The target is a DUF3194 domain-containing protein from the Asgard group.

Target sequence: MTTDIIDVGLKSLTDDELEELATFVEEKIYSQFEKSPVWELVTDFDILVGLIQSSNNLLTLTLDFDISGELTEEQLDDLQKELSNYGNENLKEELICRKNSQK

Starting minibinder sequence: SRFAGVQRPSDPLRGLERYGEFMKNMAREYLRMHGIEADEELERFKERVDYLIERREEIAKRYGYKGFRDAVNSLFREFLREIEN

Predicted complex (target, then binder):
């Protein structure tokens, strides 16, 4: 499980907007997983995404993975790090995009 | 504070347990990341979520899987309100 603070200077978001962003992150991660060279070794892939916006508008992204399959510990760790980094990077890019569009 | 949680489980009942465990862990990590001391609020939240996890099959049968997640989400929103006041 990873937890990261994302500070892009956003305005306050609604619960519905946060759900849309969490779903966006989940979909991006799953899409990237399906491109992984080890995806065919995986028998179970479960993603949990949590987003909290604090009263100071900072976002906290929490990601957890439950991955089962014929993977070495190193392959599992590398996959989880890749997907976590991909999710964080895509969220940050999307938030910057929305900020520029909202003005 | 506001929040959203999203899950794509492969097994519905296992997914409910995992959702509850995730929310407890996220609450703990949120406090740690923001330097908030709220041990009593965290333990109370964890106990209430554990109550739901223990009864997840009964709750899902009566209220659906969404009903279970909605109950956990409601507890988490209450937790967030408590630590902000």
């Amino acid at each position: 499980m990873t937890t990261d603070i994302i500070d892009v200077g956003l305005k306050s978001l609604t619960d519905d907007e946060l759900e849309e962003l969490a779903t966006f992150v989940e979909e991006k991660i799953y899409s990237q997983f399906e491109k992984s060279p080890v995806w065919e070794l995986v028998t179970d892939f479960d993603i949990l995404v949590g987003l909290i916006q604090s009263s100071n508008n900072l976002l906290t992204l929490t990601l957890d993975f439950d991955i089962s399959g014929e993977l070495t510990e190193e392959q599992l760790d590398d996959l989880q790090k890749e997907l976590s980094n991909y999710g964080n990077e895509n969220l940050k890019e999307e938030l910057i995009c929305r900020k520029n569009s909202q003005k | 504070s506001r929040f959203a949680g999203v899950q794509r489980p492969s097994d519905p009942l296992r997914g409910l347990e995992r959702y509850g465990e995730f929310m407890k862990n996220m609450a703990r990590e949120y406090l740690r990341m923001h330097g908030i001391e709220a041990d009593e609020e965290l333990e109370r939240f964890k106990e209430r979520v554990d109550y739901l996890i223990e009864r997840r099959e009964e709750i899902a049968k009566r209220y659906g899987y969404k009903g279970f997640r909605d109950a956990v989400n409601s507890l988490f929103r209450e937790f967030l309100r408590e630590i902000e006041n």

All structures and effects on binding described here are computed predictions, not measurements.

## Trial 1: position 34

What does His34→Phe do in the binder's first helix? The histidine packs on target Ile5 and hydrogen-bonds to target Thr60. Predicted affinity stays about level, so the starting design is kept. Phenylalanine rests on Thr60 without the bond, and binder Tyr30 loses its contacts with target Ser54 and Thr60. These interactions seem dispensable.

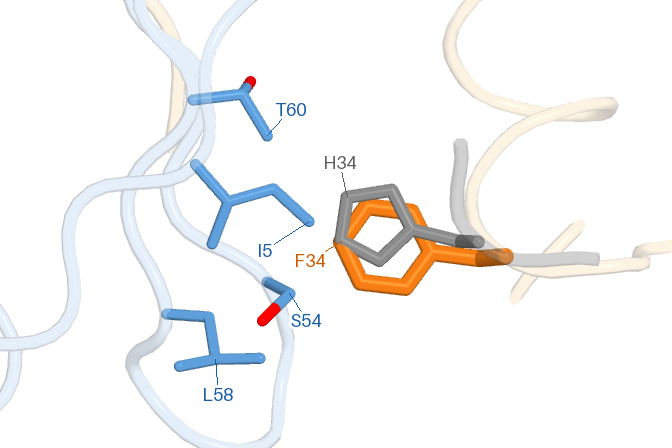
His34→Phe near target Ile5 and Thr60, with the old side chain in gray, the new one in orange and target residues in blue. Throughout, dashed lines are the polar contacts of just the one model drawn; the text goes by what most predictions agree on, which may be fewer bonds.

## Trial 2: position 2

How does Arg2→Lys fare in the binder's strand? The arginine hydrogen-bonds to target Ser12 and the Leu13 backbone, packs on Thr14 and pairs backbones with Gln53. The mutant comes out ahead in the prediction and becomes the best design so far.

Lysine keeps the charge and those bonds, but packs on Leu13 instead of Thr14. Elsewhere, binder Gln7 gains a hydrogen bond to target Asp46, while binder Phe3 leaves target Ile52. The slimmer side chain may let the strand settle more comfortably.

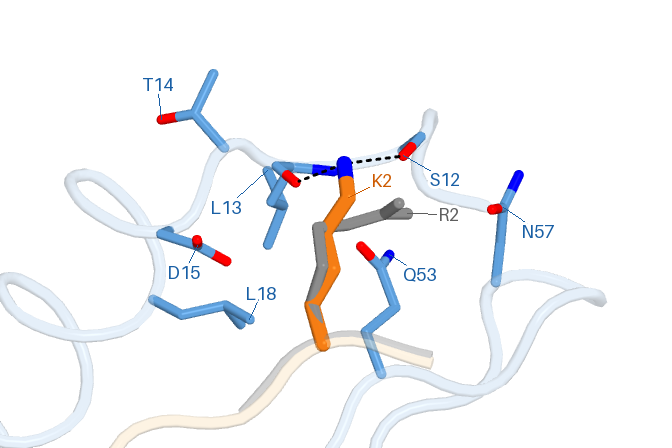
Arg2→Lys beside target Ser12, Leu13, Thr14 and Gln53.

## Trial 3: position 30

What happens with Tyr30→Leu? This tyrosine in the binder's first helix lies against target Ile52 and Thr60 and hydrogen-bonds to Ser54. The mutant ranks about the same and is set aside. Leucine retains only the Ile52 contact, suggesting that a hydrophobic side chain there suffices without the ring or its hydroxyl.

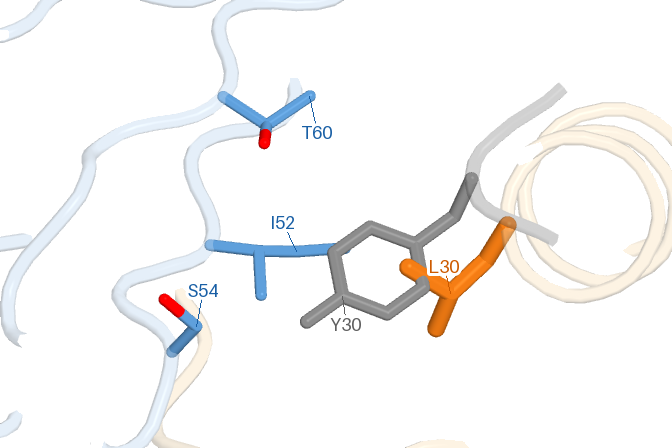
Tyr30→Leu with target Ile52, Ser54 and Thr60.

## Trial 4: position 7

How does the binder's strand respond to Gln7→Ser? The glutamine hydrogen-bonds to target Asp46 and packs on Leu48. Predicted affinity falls, so glutamine stays.

Serine still touches Leu48 but loses the bond, probably for lack of reach. Binder Ser10 switches its hydrogen bonding from target Asp44 to Asp46, which apparently does not compensate.

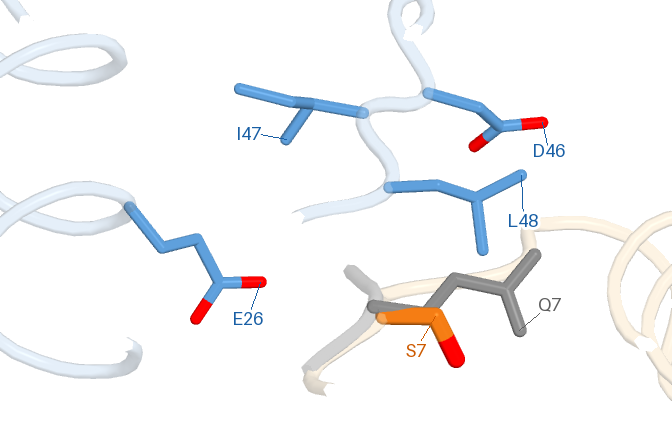
Gln7→Ser next to target Asp46 and Leu48.

## Trial 5: position 33

What is the effect of Met33→Val? From the binder's first helix, the methionine contacts target Thr3 and Ile5. The mutation is computed to be neutral and is not adopted. Valine reaches the same residues, so methionine's length appears unnecessary.

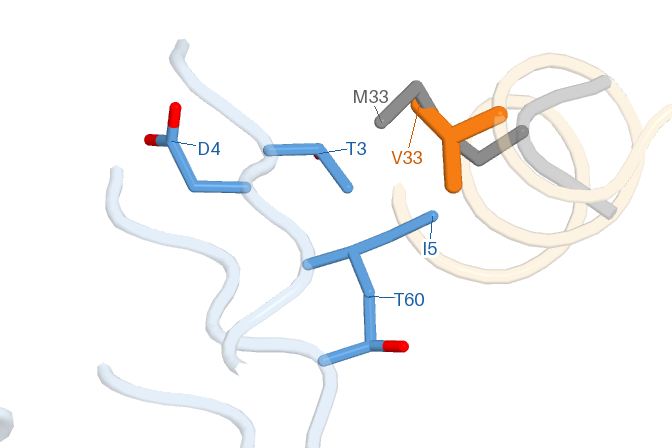
Met33→Val facing target Thr3 and Ile5.

## Trial 6: position 9

What does Pro9→His do at the end of the binder's strand? The proline only grazes target Asp46. The prediction hardly moves, and proline remains. Histidine merely brushes target Phe45 and Asp46. Despite some added contacts along the strand, the lack of a firm interaction of its own may explain the tie.

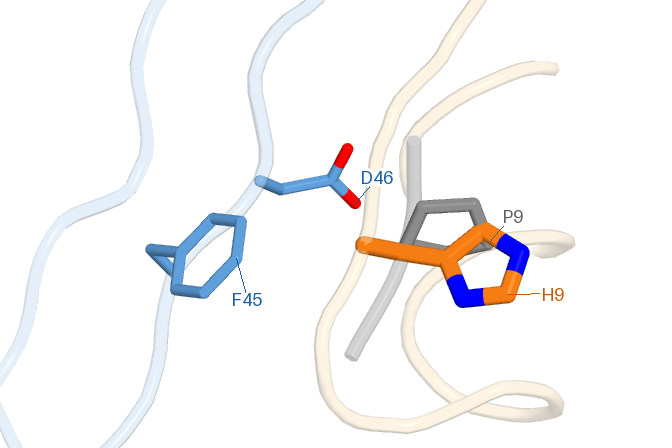
Pro9→His near target Phe45 and Asp46.

## Trial 7: position 9

And what about Pro9→Lys, replacing the same light touch on target Asp46? This mutation is predicted to destabilize the complex and is dropped.

Although oppositely charged, lysine forms no salt bridge with Asp46, and binder Gln7 loses its hydrogen bond to that residue. That loss may outweigh a new salt bridge between binder Arg18 and target Asp64.

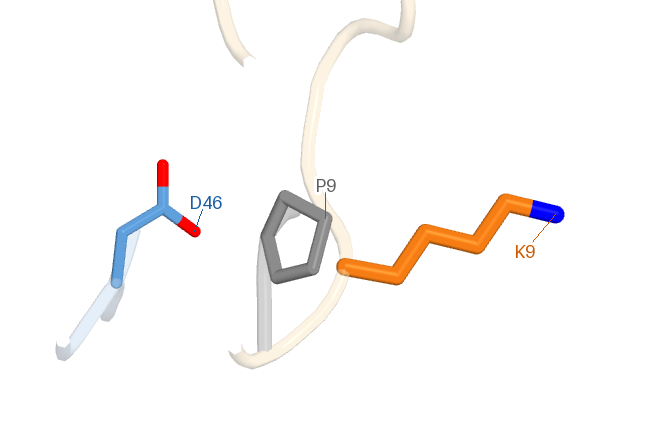
Pro9→Lys beside target Asp46.

## Trial 8: position 28

Where does Arg28→Phe lead? The arginine, in the binder's first helix, has only marginal contact with target Met1. Predicted affinity is essentially unchanged, and the mutation is left behind. The ring finds no lasting partner on the target, so this position probably lies outside the working interface.

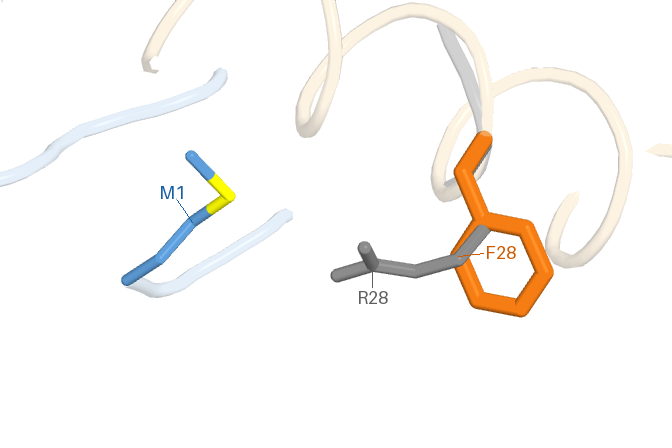
Arg28→Phe with target Met1.

## Trial 9: position 33

How does Met33→Trp compare with the methionine resting on target Thr3 and Ile5? It comes out behind in the prediction and is discarded. Tryptophan touches the same residues, while binder Val6 trades packing on target Thr23 for Val49. The contacts give no clear explanation, though the bulky ring may be hard to accommodate.

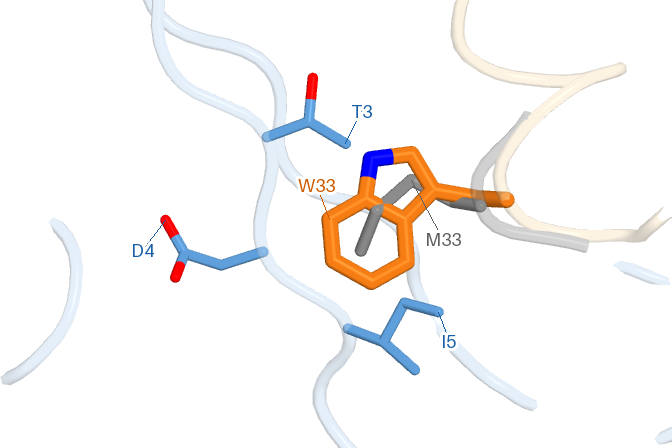
Met33→Trp against target Thr3 and Ile5.

## Trial 10: position 76

What follows from Phe76→Tyr in the binder's third helix? The phenylalanine packs against target Ile52. Predicted affinity falls sharply, so phenylalanine is retained.

The binder adopts a different pose, in which tyrosine has no steady contact with the target. A plausible cause is the added hydroxyl, which is costly to bury in hydrophobic surroundings without a hydrogen-bond partner.

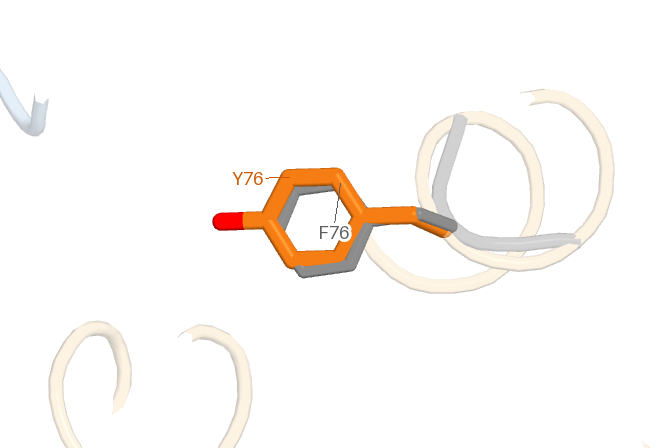
Phe76→Tyr, with the old binder laid onto the mutant's pose and no target residue close enough to be drawn.

## Trial 11: position 33

What does Met33→Ala make of the methionine's site on target Thr3 and Ile5? The designs rank about equally, and methionine stays. Alanine keeps only the Ile5 contact. Taken with valine and tryptophan, this suggests that the position tolerates smaller side chains more readily than a much larger one.

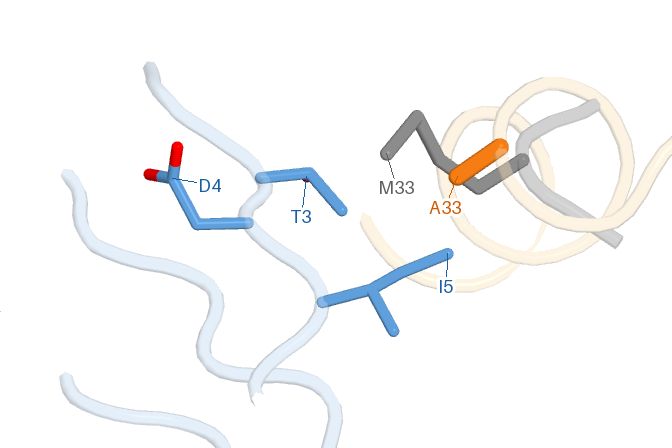
Met33→Ala near target Thr3 and Ile5.

## Trial 12: position 5

How does Gly5→Asp play out in the middle of the binder's strand? The glycine scarcely contacts target Val49. The computed effect is negligible, and the mutation is not kept. Aspartate only skims target Val49 and Gly50, so its charge probably meets little that would attract or repel it.

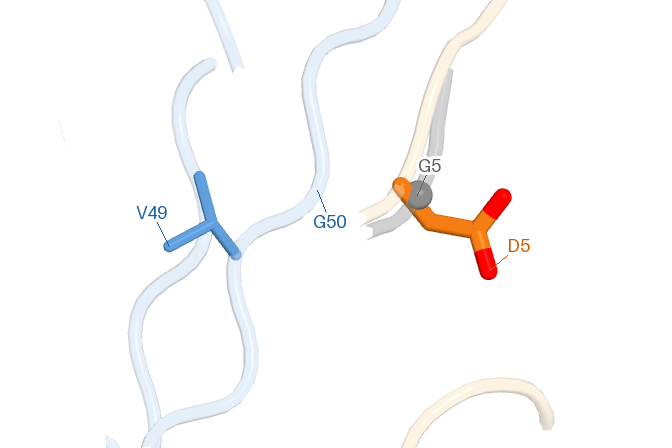
Gly5→Asp alongside target Val49 and Gly50.

## Trial 13: position 22

What happens with Phe22→Gly in the binder's first helix? The ring spreads over target Met1 and the strand residues Leu48, Val49, Gly50, Thr62 and Asp64. The mutation is computed to be unfavorable and is rejected.

Glycine barely reaches Met1, Leu48 and Asp64, and binder Gln7 loses its bond to target Asp46. Removing the ring likely uncovers a broad patch of the target's sheet, and glycine also tends to weaken helices.

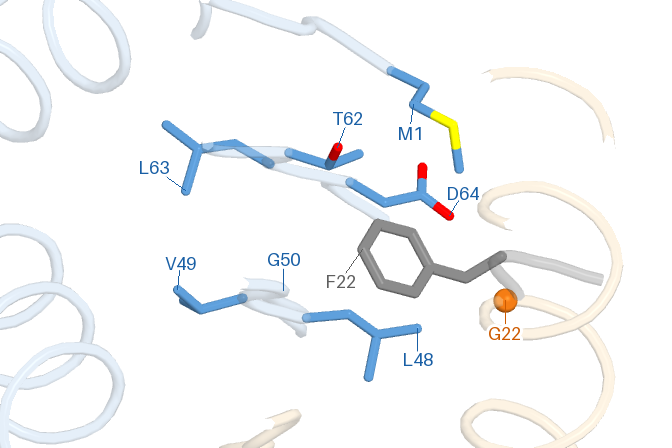
Phe22→Gly over target Met1, Leu48, Val49, Gly50, Thr62 and Asp64.

## Trial 14: position 22

How does Phe22→Leu fare where the ring covers target Met1 and the sheet from Leu48 across to Asp64? It ranks far worse, and phenylalanine again stays.

Leucine packs only on target Leu48 and Asp64, and binder Gln7 loses hold of both target Asp46 and Leu48. Hydrophobicity alone seems insufficient, and the flat aromatic shape probably matters. The contacts do not settle why leucine does worse than glycine.

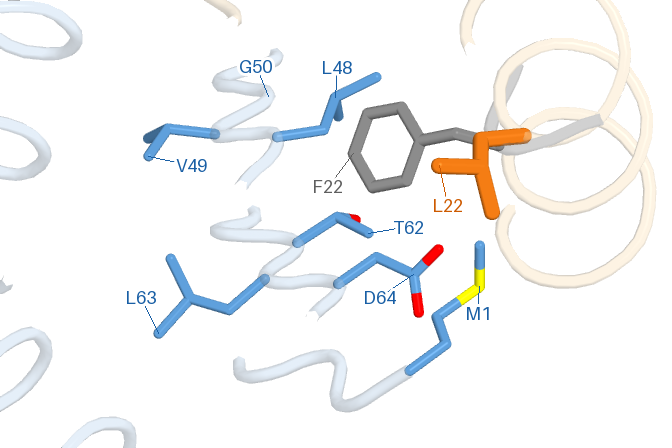
Phe22→Leu over target Met1, Leu48, Val49, Gly50, Thr62 and Asp64.

## Trial 15: position 9

What does Pro9→Ser do where the proline just brushes target Asp46? Predicted affinity rises, and this mutant, which also carries Lys2, becomes the best design so far.

Serine hydrogen-bonds to Asp46, as neither histidine nor lysine did. Further along, binder Phe3 gains a backbone hydrogen bond to target Asp15 and packs on Gly50 and Leu51, although binder Val6, Met26 and Tyr30 shed some contacts. Since all these substitutions remove proline, the advantage likely comes from a short donor well placed for the carboxylate.

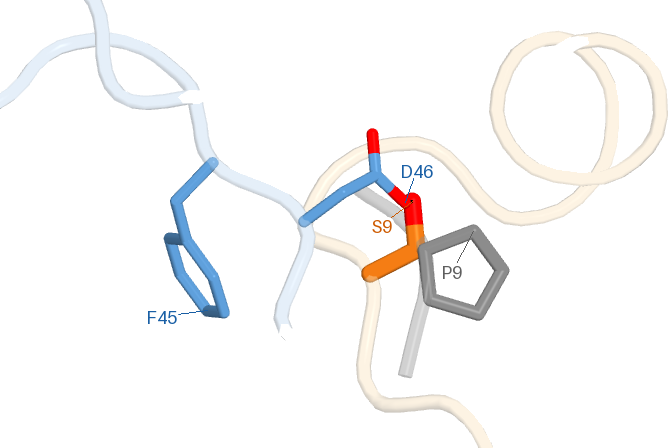
Pro9→Ser beside target Phe45 and Asp46.

## Trial 16: position 3

What is the effect of Phe3→Ala in the binder's strand? The phenylalanine lies on target Gly50, Leu51 and Ile52, and makes a backbone hydrogen bond to Asp15. The prediction is a near tie, so phenylalanine is kept.

Alanine preserves that bond and the Ile52 contact, while binder Lys2 gains packing on target Thr14 and Asp15. The backbone may matter more here than the ring.

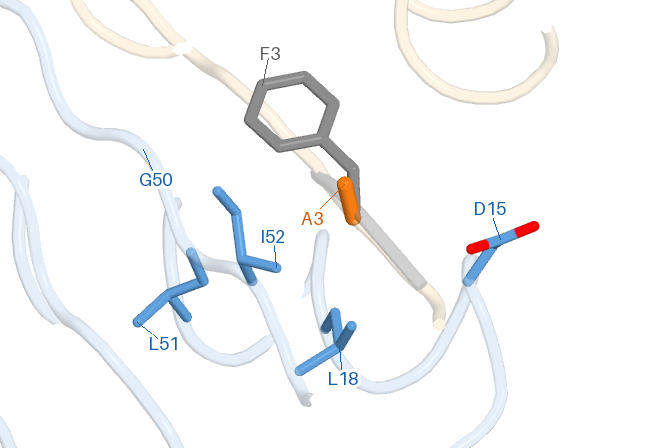
Phe3→Ala with target Asp15, Gly50, Leu51 and Ile52.

## Trial 17: position 18

Where does Arg18→Leu leave the design? This arginine in the binder's first helix packs on target Asp46 and Asp66 and forms a salt bridge with the latter. Predicted affinity holds roughly steady, and the mutation is not carried forward. Leucine packs on both aspartates without the bridge, perhaps at little cost because water competes for surface charges.

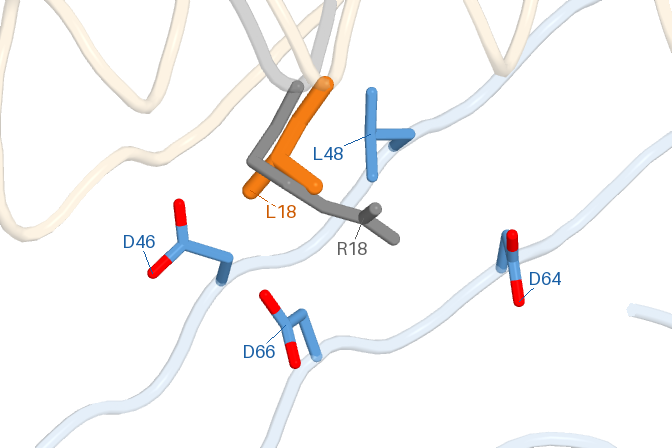
Arg18→Leu near target Asp46, Asp64 and Asp66.

## The best design overall

Which design leads at the end? It carries Arg2→Lys + Pro9→Ser, ranks far better than the starting design and has a confidently predicted interface.

Final sequence: SKFAGVQRSSDPLRGLERYGEFMKNMAREYLRMHGIEADEELERFKERVDYLIERREEIAKRYGYKGFRDAVNSLFREFLREIEN

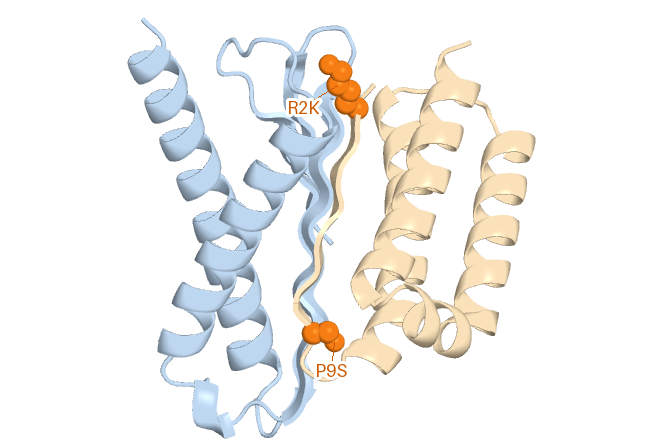
The whole final complex, with the target in pale blue, the binder in pale orange and the side chains that differ from the start as orange spheres.

## What the target wants

What do the predictions favor in a binder? They favor a strand that extends the target's sheet, with the backbones of binder Lys2, Ala4, Val6, Arg8 and Ser10 pairing with target Gln53, Leu51, Val49, Ile47 and Phe45, respectively. Lysine is preferred over arginine at binder position 2. Target Asp46 is best served by hydrogen-bonding side chains that fit their distance from it: glutamine at binder position 7 and serine at 9.

From the helices, the predictions favor phenylalanine at binder position 22, lying across the sheet, and at 76, against target Ile52. Binder positions 3, 5, 18, 28, 30 and 34 accept the substitutions tried with little predicted change, and position 33 accepts small or medium hydrophobic residues.

The changes to avoid, as computed, are serine at binder position 7, lysine at 9, tryptophan at 33, glycine at 22 and, above all, leucine at 22 or tyrosine at 76.